# Mutating a minibinder against metallo-beta-lactamase domain-containing protein 1

The target is bacterial metallo-beta-lactamase domain-containing protein 1.

Target sequence: MSTTVHLLHAGYARDGGRVGGSVTLVRDGDALIVADPGMVARRGLILEPLAALGVAPEAVTHVFLSHHHPDHTVNIALFPNAEVVDFWARYRDDLWLDHDGDGHELAPHSRLWLTPGHTEEDATLVVEADDATYALTHLWWFGDRTPVIDPLAFDQAGIEHGRERVLAAADIVIPGHGEPFRVRG

Starting binder sequence: MTREQKLEIIKELAKVLKPELQEEVVKVAENGDDEEFDELFDLLMVLVARGGPAGEAAREILREKFPN

Computed backbone of the complex, before any changes:
């Protein structure tokens, strides 16, 4: 079975208060994982790319949340059958379930890393896909040119440590509010 | 808008940040290359757009110190 990563929506932060979050689909074994189904200009910008990939919203098995700001969470309800996974736990309907913490396996090639810094409860999804290892993360806002200092950070040292860890492991980063970028060697 | 004008905006907006970040943000703005400066400025404009007390404080600073 192939493991693939598909950017559904590239995030941004623009003049006039327009904020869009990056939204990503991961196929890994039987898992269909949507990462950060958050703010978009219209819901079709999530649903249309999913439909083009043959994925009905009801078929999504997991939602991964990098953290809990609304620009990354407001569209979770598009996925009625998904188990939500975040820094703390797994949530299915009204069940609050444990996970293994740092290194938790969502799917055979997809692992949760605990990477606090932007918020105290940030996580990164690391996916060893067929073409590359991806990190789906809010450790970067816009791209590889993101300023060293995140002025909105809970813990800047945490961000720096998380970035070092991701740069050592991933080939491609999908940042919270920008286009994917390749890690420079 | 010039980098010098944007720098004055950054200095005022830094006042609404957590105390431990204020001096570091200003140091990055003063000493960073154009790329790092532009990204920092864009990131602080997210603060201006934000709802809640932090965003309102940032918008109030801009209205008072940089009118129009």
């Amino acid at each position: 079975m192939s493991t693939t990563v598909h950017l559904l929506h590239a995030g941004y932060a623009r003049d006039g208060g327009r904020v869009g979050g990056s939204v990503t689909l991961v196929r890994d074994g039987d898992a269909l994982i949507v990462a950060d189904p958050g703010m978009v200009a219209r819901r079709g910008l999530i649903l249309e790319p999913l439909a083009a990939l043959g994925v009905a919203p009801e078929a999504v098995t997991h939602v991964f949340l990098s953290h809990h700001h609304p620009d990354h969470t407001v569209n979770i309800a598009l996925f009625p059958n998904a188990e939500v996974v975040d820094f703390w736990a797994r949530y299915r309907d009204d069940l609050w379930l444990d996970h293994d913490g740092d290194g938790h396996e969502l799917a055979p090639h997809s692992r949760l890393w605990l990477t606090p810094g932007h918020t105290e409860e940030d996580a990164t999804l690391v996916v060893e896909a067929d073409d590359a290892t991806y990190a789906l993360t809010h450790l970067w806002w816009f791209g590889d040119r993101t300023p060293v200092i995140d002025p909105l950070a809970f813990d800047q040292a945490g961000i720096e440590h998380g970035r070092e860890r991701v740069l050592a492991a991933a080939d491609i980063v999908i940042p919270g509010h920008g286009e994917p970028f390749r890690v420079r060697g | 808008m010039t980098r010098e004008q944007k720098l004055e905006i950054i200095k005022e907006l830094a006042k609404v940040l957590k105390p431990e970040l204020q001096e570091e943000v200003v140091k990055v703005a003063e000493n960073g290359d154009d790329e790092e400066f532009d990204e920092l400025f864009d990131l602080l404009m997210v603060l201006v757009a934000r709802g809640g007390p932090a965003g309102e404080a940032a918008r109030e600073i801009l209205r008072e110190k940089f009118p129009n």

All structures and binding effects here come from computation, not measurement.

## E24->R and E35->K

The binder with E24->R and E35->K is a stronger predicted hit than the starting design, which has no reliable placement on the target. R24, on binder helix 2, lies against target I149 and forms a salt bridge with target E160. K35, on helix 3, forms another with target D144. Both charge reversals plausibly suit these acidic sites, though their contributions cannot be separated. This mutant becomes the reference.

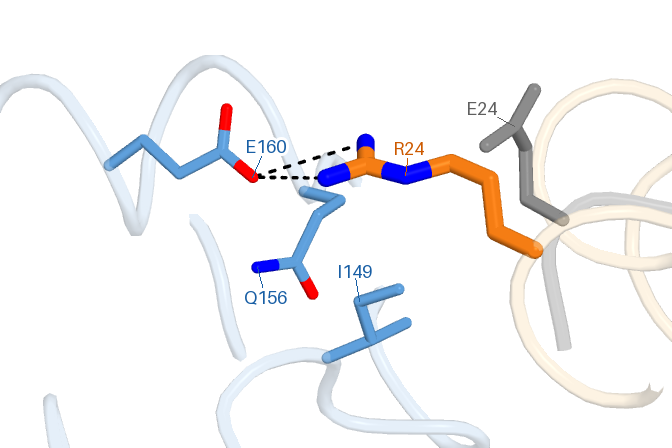
E24->R near target I149, Q156 and E160, with the old side chain gray, the new one orange and target residues blue. In every panel, a dashed line is a polar contact in that particular model; only those that persist from model to model count as bonds in the text.

## R50->Y

If the binder undergoes R50->Y, its complex is predicted to form less readily. In the reference, this loop arginine hydrogen-bonds to target H69, whereas the mutant has no dependable pose. A rigid, uncharged ring may be a poor substitute for arginine's flexible reach. R50 stays.

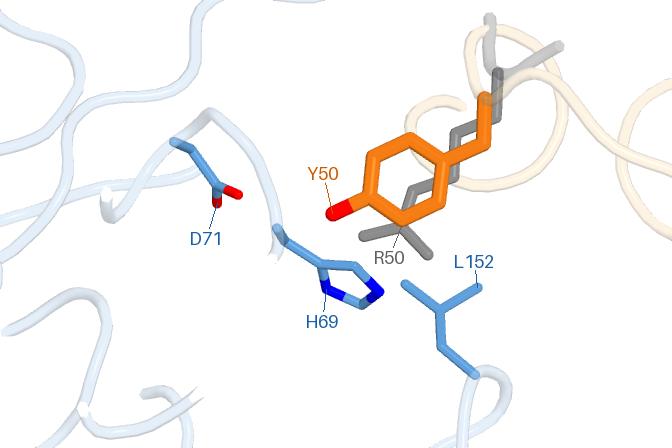
R50->Y beside target H69, D71 and L152.

## L21->K, K35->R and L44->I

Per the model, combining L21->K, K35->R and L44->I probably lowers affinity sharply. Binder L21 normally rests on target P151 and Q156, K35 pairs with target D144, and L44 grazes P151. The mutant cannot be placed reliably. Putting a charge against the nonpolar proline ring is a likely cost, but the two conservative mutations may also contribute. All three are dropped.

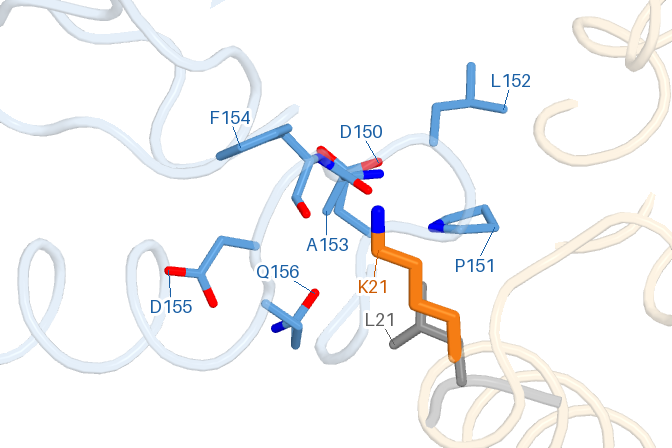
L21->K, overlaid on the earlier pose, with target residues D150 through Q156.

## L40->P, D42->P and L44->M

Together, L40->P, D42->P and L44->M are expected to weaken binding greatly. All sit in binder helix 3, where L40 and, marginally, L44 meet target P151, while D42 meets target R14. No convincing complex remains. Proline lacks the amide hydrogen needed for helical hydrogen bonding, so two of them probably distort this helix. The reference is unchanged.

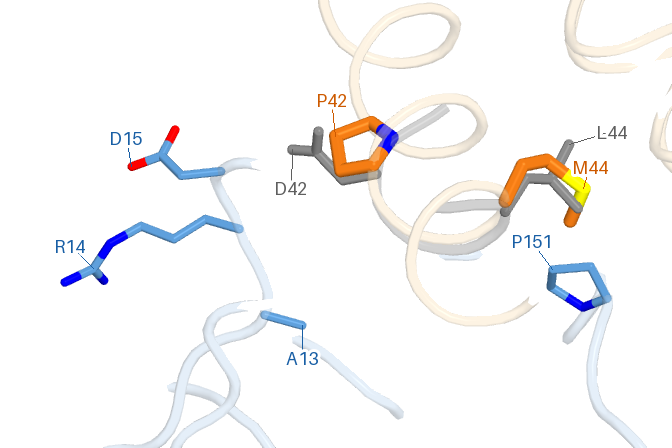
D42->P and L44->M, overlaid on the earlier pose, near target A13, R14, D15 and P151.

## E39->I

The binder with E39->I is a weaker predicted hit than the reference. E39, in helix 3, leans on target F142 and hydrogen-bonds to target T146, but sits near the like charge of target D144. Isoleucine removes that charge, yet the mutant's placement becomes uncertain. Its inability to hydrogen-bond may outweigh any relief from repulsion, and it is not kept.

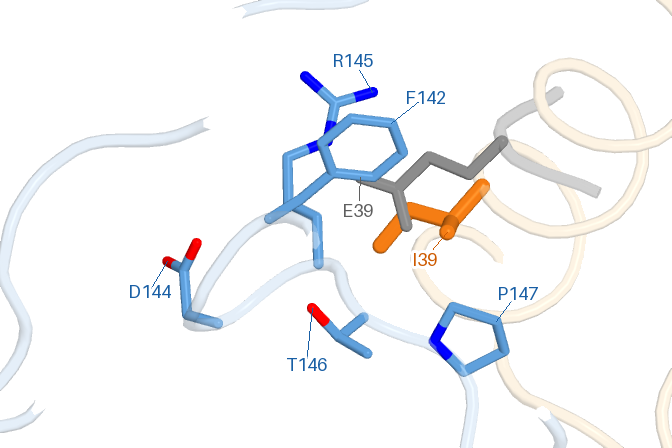
E39->I among target F142, D144, R145, T146 and P147.

## E39->S, L43->W and L44->Y

With E39->S, L43->W and L44->Y, the complex is predicted to form less readily. Binder L43 nestles among target W141, F142, P147 and P151, and L44 lies at the edge of P151. The mutant has no trustworthy pose. Tryptophan may overfill the hydrophobic site, and serine may fall short of E39's partner, target T146, but neither effect is isolated. None carries forward.

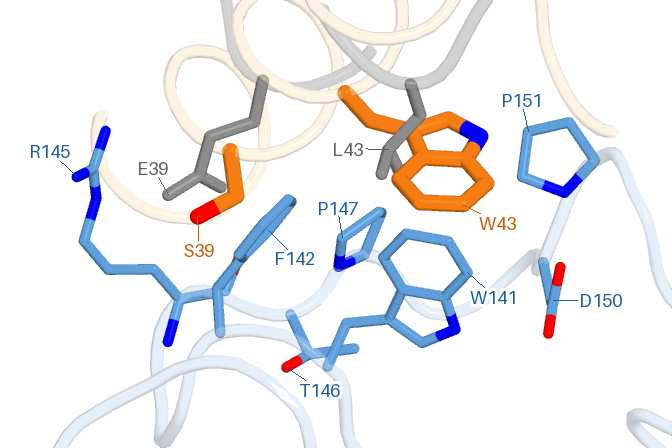
L43->W and E39->S with target W141, F142, R145, T146, P147, D150 and P151.

## E39->N, D42->Q and A54->R

Per the model, the combination of E39->N, D42->Q and A54->R probably boosts affinity substantially. Binder N39 keeps the contacts with target F142 and T146 and now hydrogen-bonds to target D144, replacing a likely repulsion. Binder Q42 extends the old contact with target R14 to A13 and hydrogen-bonds to the R14 backbone. Position 54, in helix 4, makes no lasting contact before or after.

Elsewhere, binder E36 gains contacts with target T146 and P147 and a hydrogen bond to the V148 backbone. Binder K18 leaves target F154, and K35 loses its salt bridge. The two new amides offer a plausible explanation for the gain, although no mutation can be credited alone. All three enter the reference.

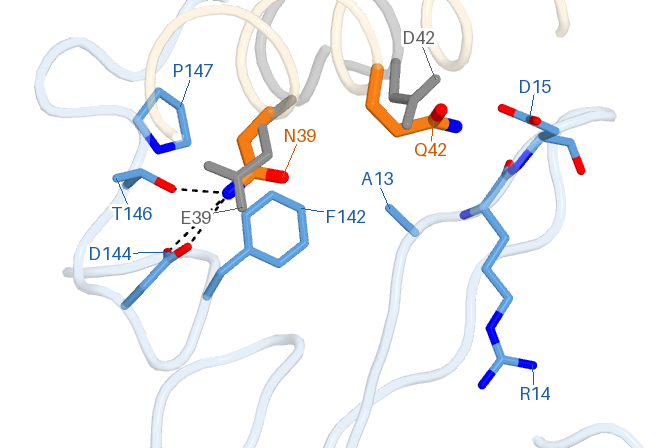
E39->N and D42->Q with target A13, R14, D15, F142, D144, T146 and P147.

## E20->I and N39->Q

The pair E20->I and N39->Q is expected to weaken binding greatly, and it yields no reliable pose. Binder E20, in helix 2, only brushes target F154, while N39 hydrogen-bonds to target D144 and T146. Glutamine's extra methylene may push the amide out of position, though E20->I could share the blame. Both are discarded.

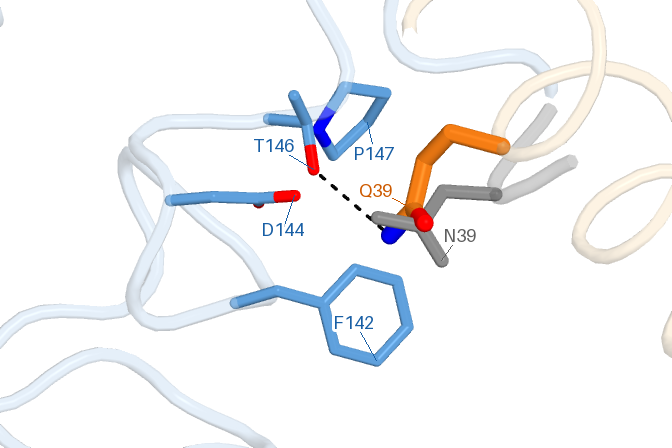
N39->Q beside target F142, D144, T146 and P147.

## E36->P

The binder with E36->P is a much weaker predicted hit than the reference. E36, in helix 3, lies along target T146, P147 and V148 and hydrogen-bonds to the V148 backbone. With proline, the binder no longer settles convincingly on the target. The ring cannot replace the carboxylate's hydrogen bond and may also disturb the helix. E36 stays.

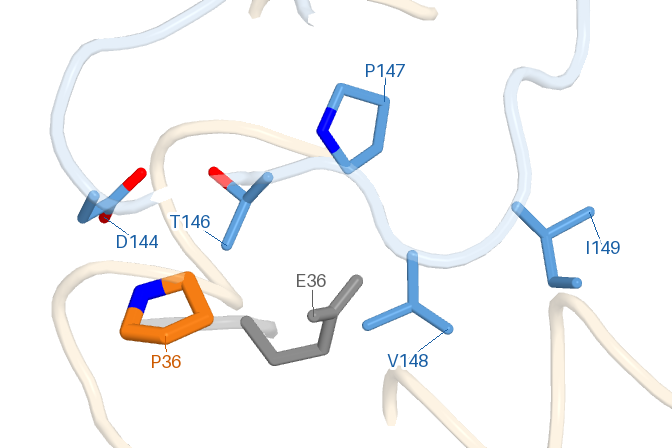
E36->P near target D144 and T146 through I149.

## L21->F

If the binder undergoes L21->F, its complex is predicted to form less readily. F21 retains leucine's contact with target Q156 but loses target P151, and a new contact between binder V46 and target L152 does not compensate. Shape appears to matter here as well as hydrophobicity, with the flat ring fitting less well. Leucine is retained.

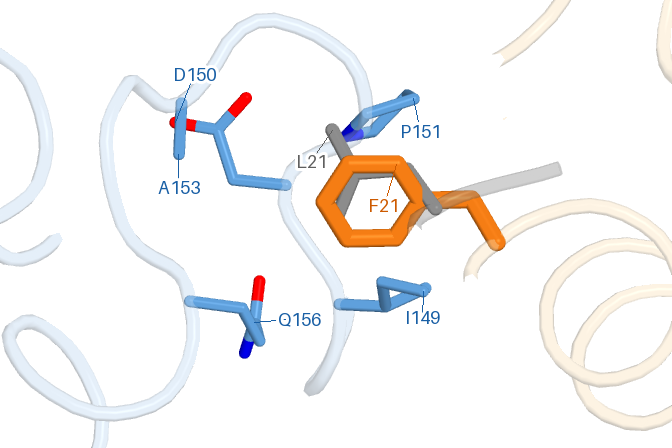
L21->F with target I149, D150, P151, A153 and Q156.

## V25->A and L47->F

Per the model, V25->A with L47->F probably lowers affinity sharply. Binder V25, in helix 2, sits against target P151, and L47, in helix 3, against target L152. The mutant's position on the target is unresolved. Alanine may leave a gap, phenylalanine may crowd its neighbor, or both. Neither is kept.

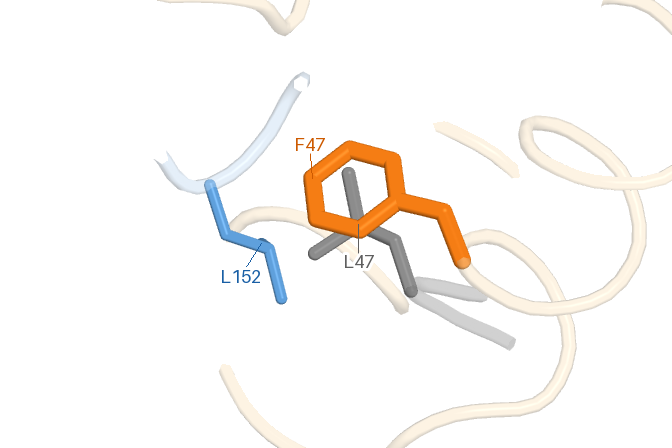
L47->F next to target L152.

## E36->R

E36->R is expected to weaken binding greatly, with no dependable pose remaining. Arginine is a longer hydrogen-bond donor, whereas binder E36 can accept a bond from the backbone of target V148. Since both proline and arginine fare badly, losing that acceptor is a reasonable shared explanation. The reference keeps E36.

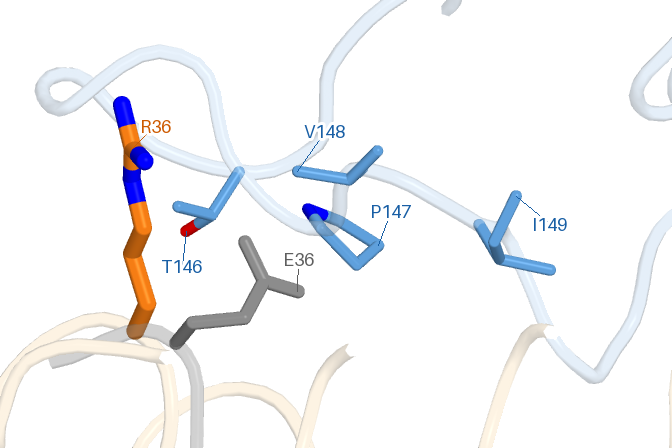
E36->R alongside target T146, P147, V148 and I149.

## L43->I

The binder with L43->I is a stronger predicted hit than the reference. I43 keeps leucine's contacts with target W141, F142, P147 and P151 and adds L152. Binder V46 also reaches W141, while E36 loses its side-on contact with target V148. The two isomers have essentially the same volume, so branching nearer the backbone probably fits this hydrophobic site better. This mutant becomes the reference.

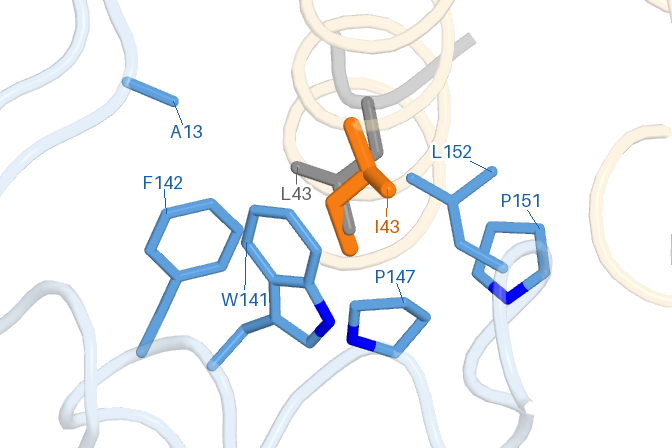
L43->I amid target A13, W141, F142, P147, P151 and L152.

## L40->I and Q42->E

If the binder undergoes L40->I and Q42->E, its complex is predicted to form more readily. Binder I40 holds target P147 but gives up P151. Binder E42 stays against target A13 and R14 and adds hydrogen bonds to the backbone of target D15 and G16, whose NH groups should suit a carboxylate.

Binder V28 and E36 pick up target V148, and M45 picks up target G16. Meanwhile, binder L21 and L44 leave P151, and V46 leaves W141. The new hydrogen bonds may drive the gain, but the mutations are not tested separately. Both join the reference.

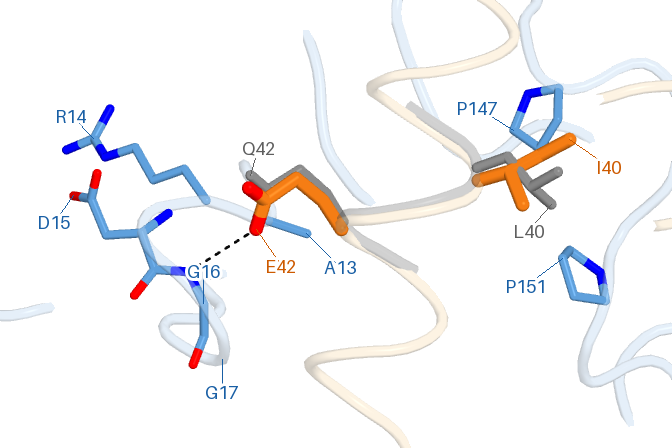
Q42->E and L40->I with target A13 through G17, P147 and P151.

## N39->K and R50->N

Per the model, N39->K with R50->N probably lowers affinity sharply. Binder K39 touches target F142 and T146 but loses asparagine's hydrogen bonds to D144 and T146. Binder N50 gives up arginine's faint contacts with target H69 and L152. Binder V28, E36 and E42 also lose contact with target V148, T146 and R14, respectively. Lysine forms no salt bridge with D144, suggesting that geometry matters more than opposite charge here, though R50->N may contribute to the loss. Both are dropped.

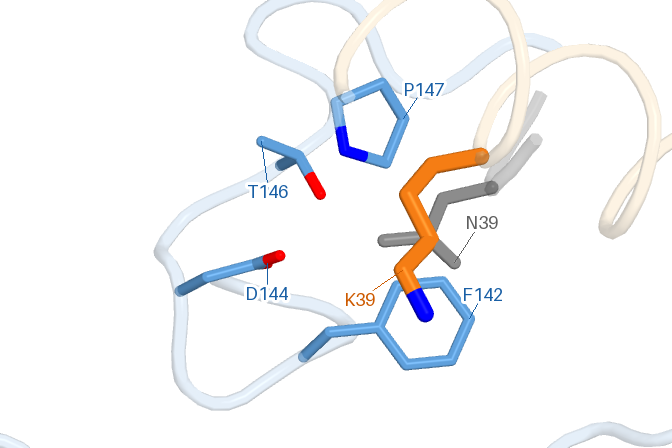
N39->K near target F142, D144, T146 and P147.

## V25->R

V25->R is expected to weaken binding greatly and leaves no credible pose. A long, charged side chain replaces the compact binder valine against target P151. Together with the earlier mutant containing A25, this suggests a need for a modestly sized hydrophobic group. V25 stays.

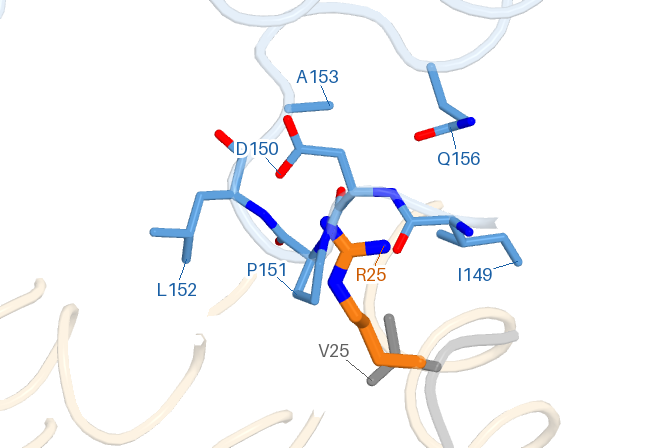
V25->R, overlaid on the earlier pose, with target I149 through A153 and Q156.

## E36->I and L44->M

The binder with E36->I and L44->M is a weaker predicted hit than the reference. I36 has no persistent target contact, giving up glutamate's fit along target T146 to V148 and its backbone hydrogen bond. Binder V28 also loses V148. Binder M44 meets target P151 more fully than leucine, and V46 regains target W141, but these gains do not compensate. The pattern again points to E36, although L44->M is not isolated. Neither is kept.

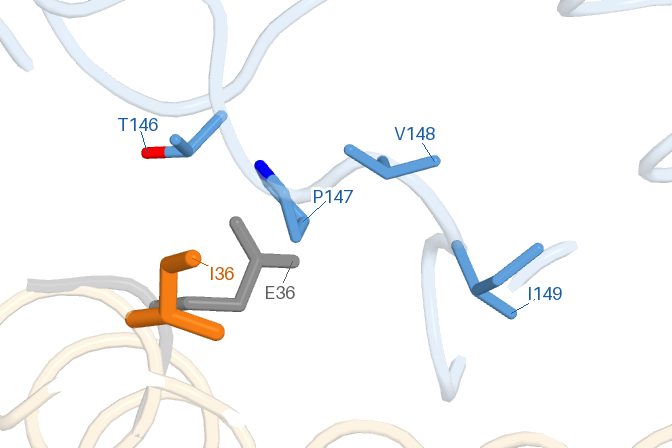
E36->I alongside target T146, P147, V148 and I149.

## The final design

The best design is the reference established by L40->I and Q42->E. Relative to the start, it carries E24->R, E35->K, E39->N, L40->I, D42->E, L43->I and A54->R. It is predicted to bind far better, with a confidently modelled interface.

Final binder sequence: MTREQKLEIIKELAKVLKPELQERVVKVAENGDDKEFDNIFEILMVLVARGGPRGEAAREILREKFPN

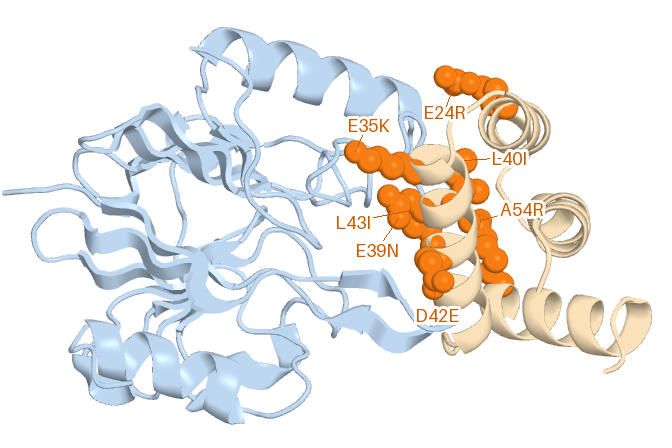
The final complex, with the target pale blue, the binder pale orange and side chains that differ from the start as orange spheres.

## What this target wants from a binder

The predictions favor binder helices 2 and 3 lying against the target loop from W141 to F154, with aliphatic side chains at the center. Binder I43, supported by its own single mutant, fits among target W141, F142, P147, P151 and L152. Around it, binder V25 meets P151, I40 meets P147, L47 meets L152 and V28 meets V148 and I149. Binder L21 rests on target Q156, and the preceding loop adds L17 on P151 and K18 on F154.

The favored polar groups are closely matched to their partners. Binder E36 hydrogen-bonds to the backbone of target V148, the short amide of N39 to target D144 and T146, and E42 to the backbone of target D15 and G16. Binder R24 pairs with target E160, while K35 touches target D144 without its earlier salt bridge. Support for positions 24, 35, 39, 40 and 42 comes largely from combined mutations, and R54 has no evident interface role.

The predictions disfavor prolines in helix 3, replacing E36, and charged residues at binder positions 21 and 25. They also disfavor aromatic rings at 21 and 50 and, less certainly, at 43, 44 and 47. At position 39, they favor asparagine over longer or purely hydrophobic side chains.